A tyrosine on a short helix, close to a strand lined with charged residues, distinguishes the binding site on the UPF0260 protein BSPLISOX_3029, a bacterial target. All structures and outcomes described here were predicted by computation, and none was measured experimentally.

Target sequence: MKDKFWQELSLSEMTRTQWESLCDGCGRCCLHKIEDEDTNEIYFTDVACRYLDEETCQCPHYKTRQSKVPDCLTIYPNWGKKFLWLPTTCAYRLLSENKPLFDWHPLISGDVNSVHLAGISVRGRTYRDDEIPQEEVYKHVINWVE

Starting minibinder: QFFIIFPGGGKRRMTIEEILEFIEYLMRTGGNRRLVRVMIRYLERNRDKMDSSQLERLRRLKRQ

Folding the sequences together gives this model.
């Protein structure tokens, strides 16, 4: 019965509830990444925000995240090239590129755990950024996030 | 240029030394060969910012 609003609405037309429901809960956007500014290519690492819960792949301080990380990443509908900072599986990025959501996305599957079962989430695969010296982050580039 | 982007949205430029170490690490571990090539090309365009030791390391990496 639920309409597929993401097929009919632009990102800027969505309600807050619709917007928030686009997040698949993968935790990939909380990863440190390396940018080649000349080509706009992004290389993800397995070093994640220290506040990301490794098991749930959620921020337990979501409502107060700016008090913990003042510049915590906020995704905007008109974000332009910065959508490239998101992984290719992210609904926000897919929709910004007029691409469909994956079958494992909770809005498609009806199951919030399908992102983990499909092997997409960072669950159990990260180091906390307070454990890794900044000058060693390059040693943590991974190939399982694009 | 290569930057490290933090979850909080800040970023910092990677140094030539960091890039060299990163290439050396990737080659030692058999990692992302495309990224290695891209970084070597970047260093080649920036030879004027490298000291003689760094240039020698670049030369050795290109032979591998």
């Amino acid at each position: 019965m639920k309409d597929k609003f993401w097929q009919e609405l632009s990102l800027s037309e969505m309600t807050r509830t619709q917007w928030e429901s686009l997040c698949d809960g993968c935790g990939r956007c909380c990863l440190h990444k390396i940018e080649d500014e000349d080509t706009n290519e992004i290389y993800f690492t397995d070093v994640a925000c220290r506040y990301l819960d490794e098991e749930t792949c959620q921020c337990p301080h979501y409502k107060t995240r700016q008090s913990k990380v003042p510049d915590c990443l906020t995704i905007y509908p008109n974000w332009g090239k910065k959508f490239l900072w998101l992984p290719t599986t992210c609904a926000y990025r897919l929709l910004s590129e007029n691409k469909p959501l994956f079958d494992w996305h909770p809005l498609i599957s009806g199951d919030v755990n399908s992102v983990h079962l499909a092997g997409i989430s960072v669950r159990g695969r990260t180091y906390r950024d307070d454990e890794i010296p900044q000058e060693e982050v390059y040693k943590h580039v991974i190939n399982w996030v694009e | 240029q290569f930057f490290i982007i933090f979850p909080g949205g800040g970023k910092r430029r990677m140094t030539i030394e960091e890039i060299l170490e990163f290439i050396e690490y990737l080659m030692r571990t058999g990692g992302n060969r495309r990224l290695v090539r891209v970084m070597i090309r970047y260093l080649e365009r920036n030879r004027d910012k490298m000291d003689s030791s760094q240039l020698e390391r670049l030369r050795r990496l290109k032979r591998q």

The binder's first strand paired with the target's backbone at K33, E35 and E37. Its first helix faced target Y138, and its second reached target E41 and Y43. Each round was compared with the parent, the best design up to that point.

Round 1 tested L35S in the second helix, where the leucine lay against target Y43. The variant underperformed the parent in silico. It could not be placed reliably on the target, possibly because a small, polar serine offers little nonpolar surface to an aromatic ring.

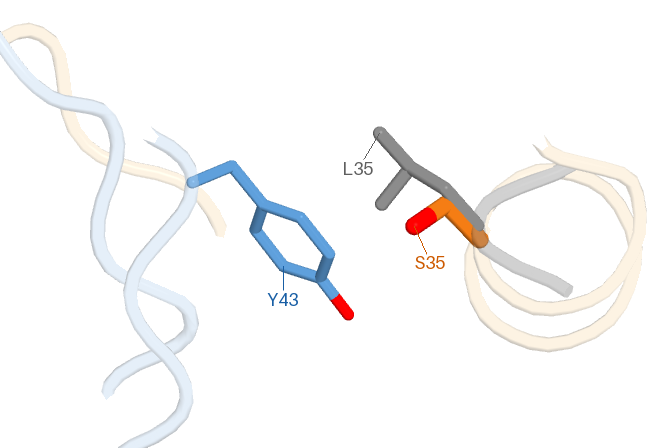
L35S near target Y43, with the variant overlaid on the parent's pose, the old side chain gray, the new one orange and target residues blue. The close-ups each come from a single predicted structure, whose polar contacts are dashed; the discussion ignores those that don't recur across predictions.

In round 2, M14N replaced a loop methionine that touched target I34. This design underperformed in silico, and its binding position was uncertain. Asparagine is shorter and more polar, and was probably a poor partner for isoleucine.

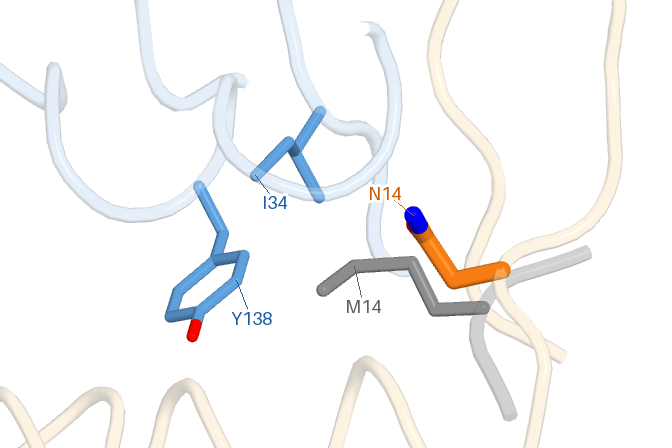
M14N with target I34 and Y138.

Round 3 combined K11R and E21K. In the second strand, K11 formed salt bridges with target E35 and E37, while E21 in the first helix rested against target Y138 and hydrogen-bonded to it. The pair outperformed the parent in silico and was carried forward. R11 kept both bridges, K21 touched Y138 without the hydrogen bond, and binder I4 lost contact with target V137. Added positive charge may have suited this acidic site, but neither substitution could be credited alone.

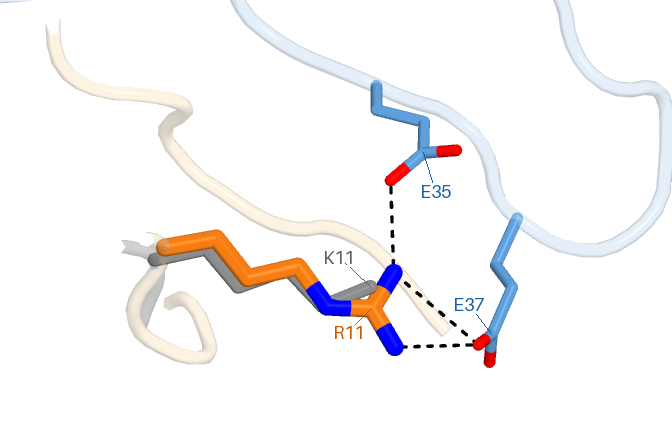
K11R with target E35 and E37.

Round 4 introduced I5P and V38A. I5, in the first strand, made a backbone hydrogen bond to target K33 and touched K33, E35 and W85; V38, in the second helix, only grazed target D36. In silico, the variant underperformed by a wide margin. The pose shifted, both new residues made only marginal contact, and backbone bonds to target K33, E35 and D38 disappeared. Proline lacks an amide hydrogen and likely disrupted strand pairing, although V38A was not tested separately.

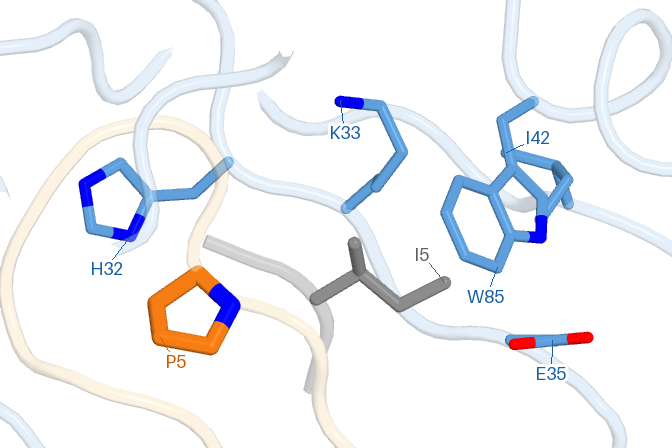
I5P with target H32, K33, E35, I42 and W85.

Y25R, in round 5, replaced a first-helix tyrosine that contacted target Y138 and K139 and hydrogen-bonded to the K139 backbone. It markedly underperformed in silico. Arginine retained these interactions and binder I4 regained target V137, so the contacts did not explain the result. Losing the ring or placing a positive charge near K139 may have contributed.

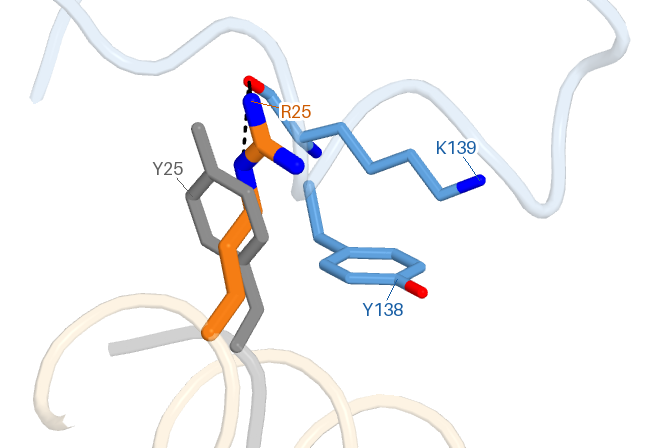
Y25R with target Y138 and K139.

Round 6 examined K21N, at the lysine resting against target Y138. Performance in silico was essentially unchanged, and the parent was retained. Asparagine kept the contact, suggesting that this position did not require a positive charge.

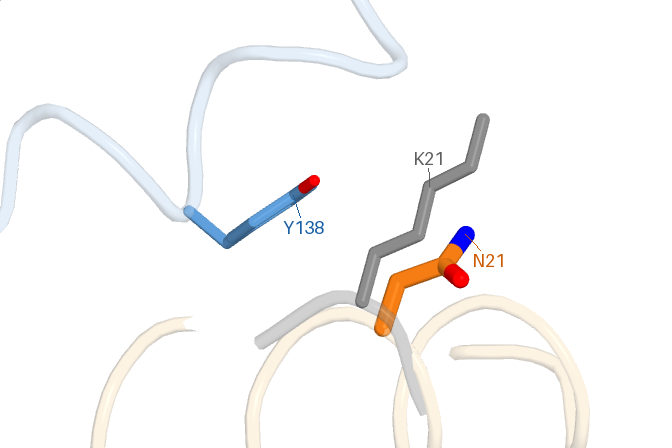
K21N with target Y138.

Round 7 paired F3I with R12H across the two strands. F3 bonded to the backbone of target E35 and lay against E37; R12 hydrogen-bonded to target Q134, including its backbone. Together they underperformed in silico. I3 preserved the contacts of F3, whereas H12 lost the backbone bond. Despite new contacts elsewhere, including a salt bridge from binder R13 to target E37, binder I5, R11 and K21 lost their links to target W85, E35 and Y138, respectively. These losses may have mattered, but could not be assigned to either substitution.

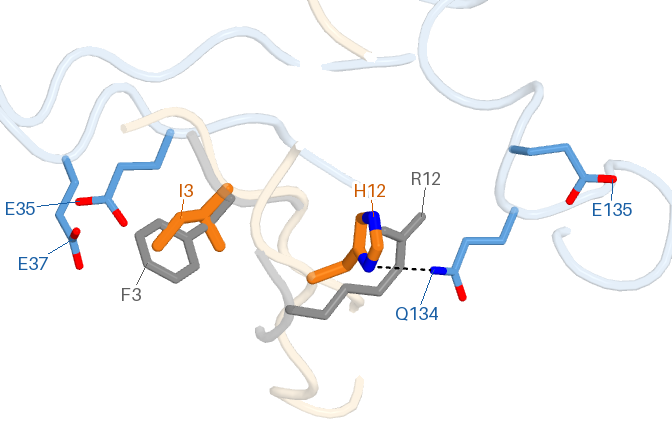
F3I and R12H with target E35, E37, Q134 and E135.

In round 8, I4W altered a first-strand residue that only brushed target H32, K33, I34, Q134 and V137. The variant greatly outperformed the parent in silico and took its place. W4 nestled against target K33, I34, T45, V137 and Y138, so the large indole appeared to fill a space between the target's strand and helix. Binder R11 also reached target W85, while R12 lost its bond to the Q134 backbone.

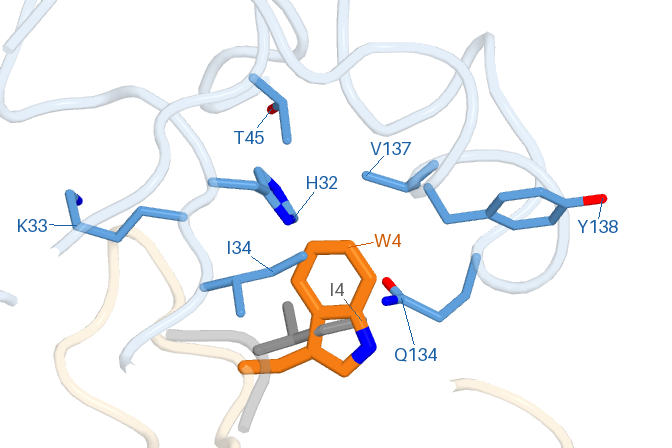
I4W with target H32, K33, I34, T45, Q134, V137 and Y138.

Round 9 applied Y25R to the new parent, whose tyrosine still touched target Y138 and K139 and bonded to the latter's backbone. The substitution underperformed in silico. R25 kept only Y138, and binder W4 lost target K33, T45 and Y138. In both backgrounds, the neutral aromatic side chain seemed better suited to this lysine-bearing helix.

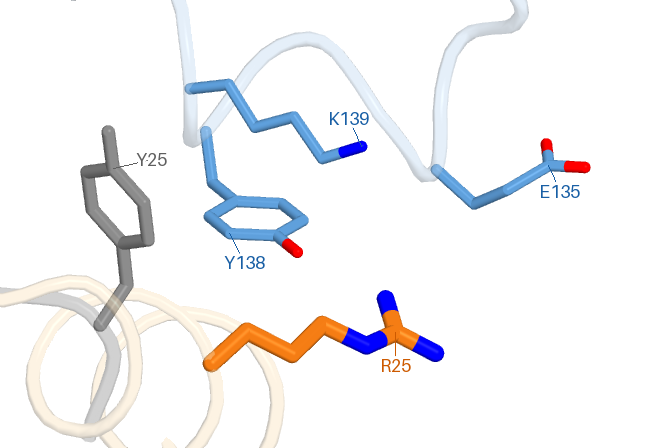
Y25R with target E135, Y138 and K139.

Round 10 tested F3Y, at the phenylalanine that paired with target E35 and lay against E37. It performed on a par with the parent in silico and was not adopted. Both contacts persisted, and the added hydroxyl apparently contributed little.

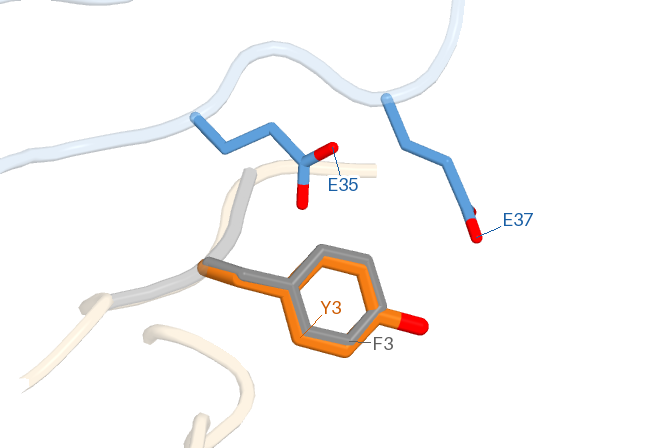
F3Y with target E35 and E37.

Round 11 combined W4T and G9F. W4 contacted target K33, I34, T45, V137 and Y138, while G9 in the second strand sat at the fringe of target D71, L73 and W85. The design severely underperformed in silico. T4 merely skimmed K33 and I34, and F9 met target Q134. Loss of the indole was the likely cause, given round 8, although replacing a flexible glycine may also have been costly.

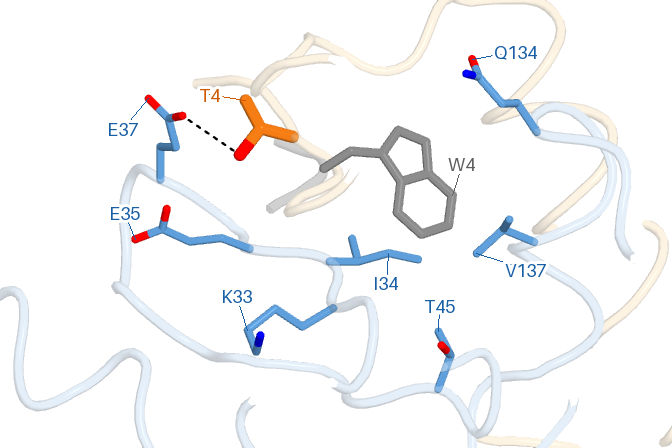
W4T with target K33, I34, E35, E37, T45, Q134 and V137.

L35V, in round 12, shortened the leucine beside target Y43. The variant roughly matched the parent in silico and was set aside. Valine maintained the contact; taken with the serine result, this suggested that nonpolar character mattered more than length.

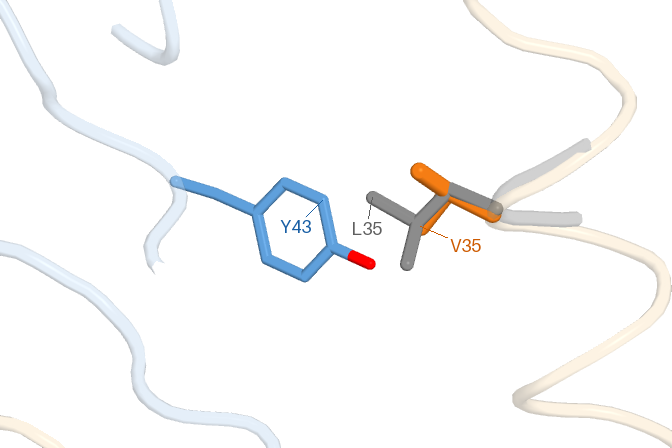
L35V with target Y43.

Round 13 joined F3Y, at the ring beside target E35 and E37, with R34K, at a second-helix arginine that formed a salt bridge with target E41 and a hydrogen bond with Y43. No clear difference emerged in silico, and the parent stood. Y3 kept its contacts and K34 kept only the bridge. Binder K21 also lost target Y138, and Y25 its bond to K139, suggesting that these peripheral interactions were dispensable here.

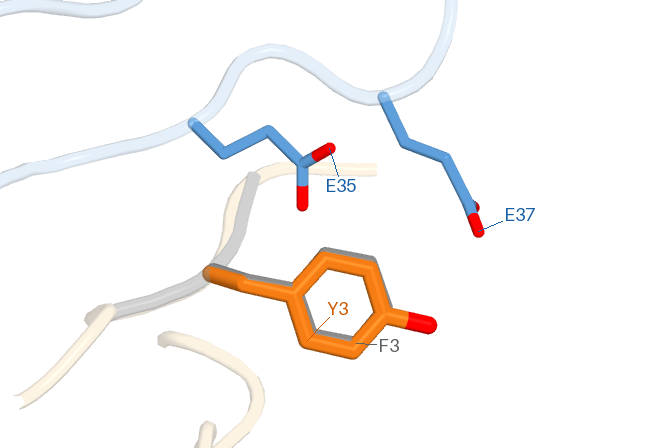
F3Y with target E35 and E37.

Round 14 introduced I5D and N32M. I5 paired with target K33 and touched E35 and W85, whereas the loop residue N32 made glancing contact with target Y43. This combination underperformed in silico. D5 stayed paired with K33 but lost W85 and brought a negative charge close to E35. M32 reached target V141, and binder R11 lost W85. Repulsion and reduced nonpolar contact were plausible causes, though the substitutions were not separated.

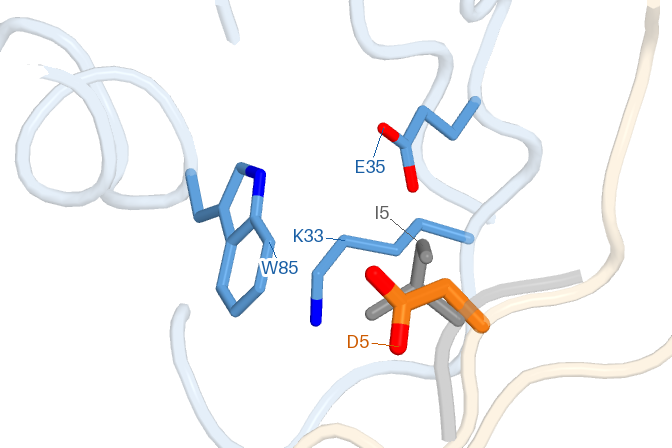
I5D with target K33, E35 and W85.

In round 15, I5L replaced the isoleucine against target K33, E35 and W85, and F22V replaced a first-helix ring touching target I34, Y138 and V141. The result was level with the parent in silico, and neither was kept. L5 reproduced the isoleucine's contacts. V22 held only Y138, and binder W4 lost target T45 and Y138. New contacts from binder L26, N32 and M39 to target V141, I142 and I34, respectively, may have compensated.

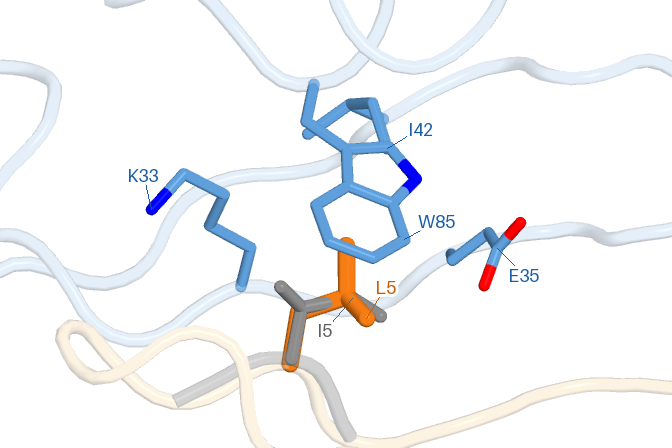
I5L with target K33, E35, I42 and W85.

Round 16 tested F22Q at the same ring beside target I34, Y138 and V141. It neither outperformed nor underperformed in silico, leaving the parent in place. Q22 retained only Y138, adding a hydrogen bond to its backbone, while binder Y25 lost its bond to target K139. Binder L35 reached V141, and N32 and R34 settled against target Y43, perhaps offsetting the losses.

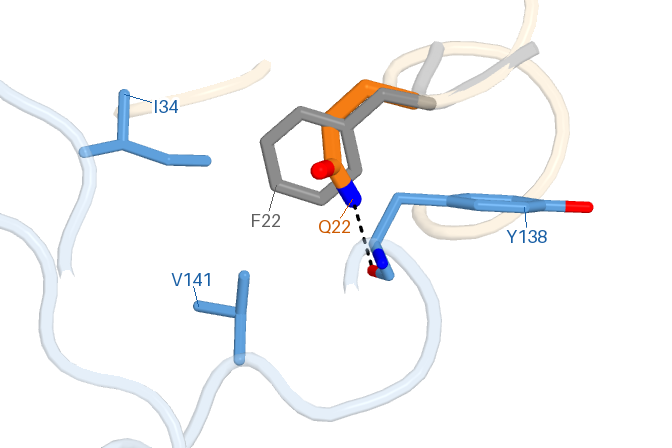
F22Q with target I34, Y138 and V141.

Round 17 brought together F3Y, beside target E35 and E37, and L35V, beside target Y43. Performance in silico was comparable to that of the parent, which was retained. Both residues preserved their contacts, consistent with their conservative behavior as single substitutions.

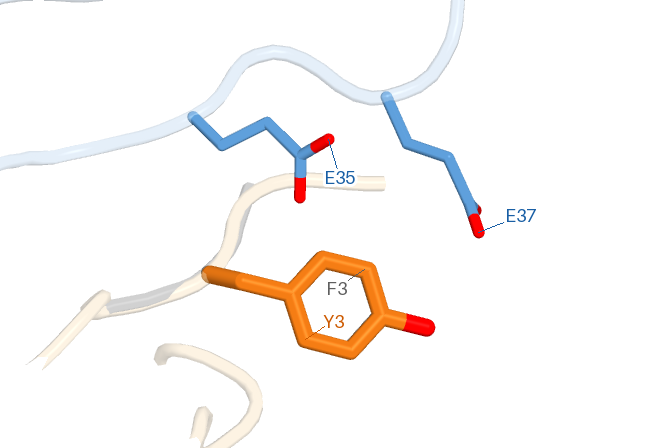
F3Y with target E35 and E37.

In round 18, F22Y added a hydroxyl to the ring contacting target I34, Y138 and V141. It was about even with the parent in silico and was not adopted. Y22 touched only Y138, and binder Y25 lost its bond to target K139. Binder N32 and L35 took up V141, and R34 leaned on target Y43, again suggesting that other residues could compensate.

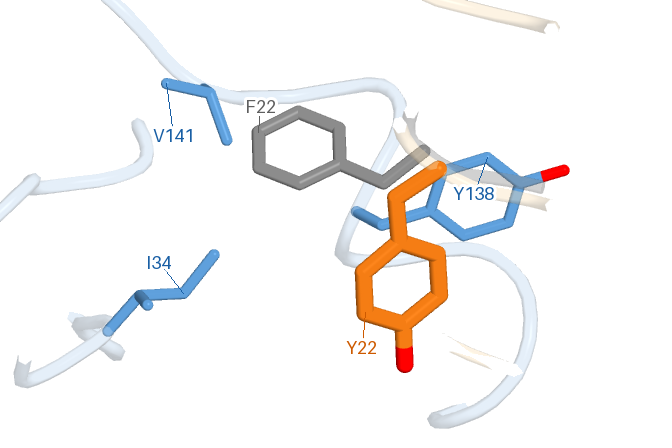
F22Y with target I34, Y138 and V141.

The best design overall came from round 8 and carried I4W, K11R and E21K. It far outperformed the starting binder in silico, with a confidently predicted interface.

Final sequence: QFFWIFPGGGRRRMTIEEILKFIEYLMRTGGNRRLVRVMIRYLERNRDKMDSSQLERLRRLKRQ

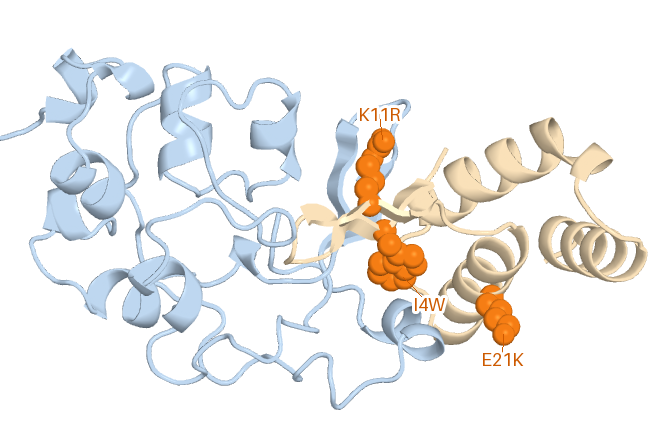
The final complex, with the target pale blue, the binder pale orange and side chains that differ from the start as orange spheres.

Overall, the predictions favored a binder strand paired with target K33 to E37, carrying tryptophan at position 4 to fill the space bounded by target I34, T45, V137 and Y138. They favored isoleucine or leucine at binder position 5 against target W85, methionine at 14 against target I34, tyrosine at 25 beside target K139, and leucine or valine at 35 against target Y43. Basic residues at binder positions 11, 34 and 45 complemented the target's E35 and E37, E41, and D38, although their charge was never removed to test its importance. Binder positions 21 and 22 were permissive, and position 3 accepted either phenylalanine or tyrosine. The predictions argued against small polar residues at binder positions 14 and 35 and arginine at 25. On the evidence of paired substitutions, they also disfavored threonine at 4, proline or aspartate at 5, and F3I combined with R12H.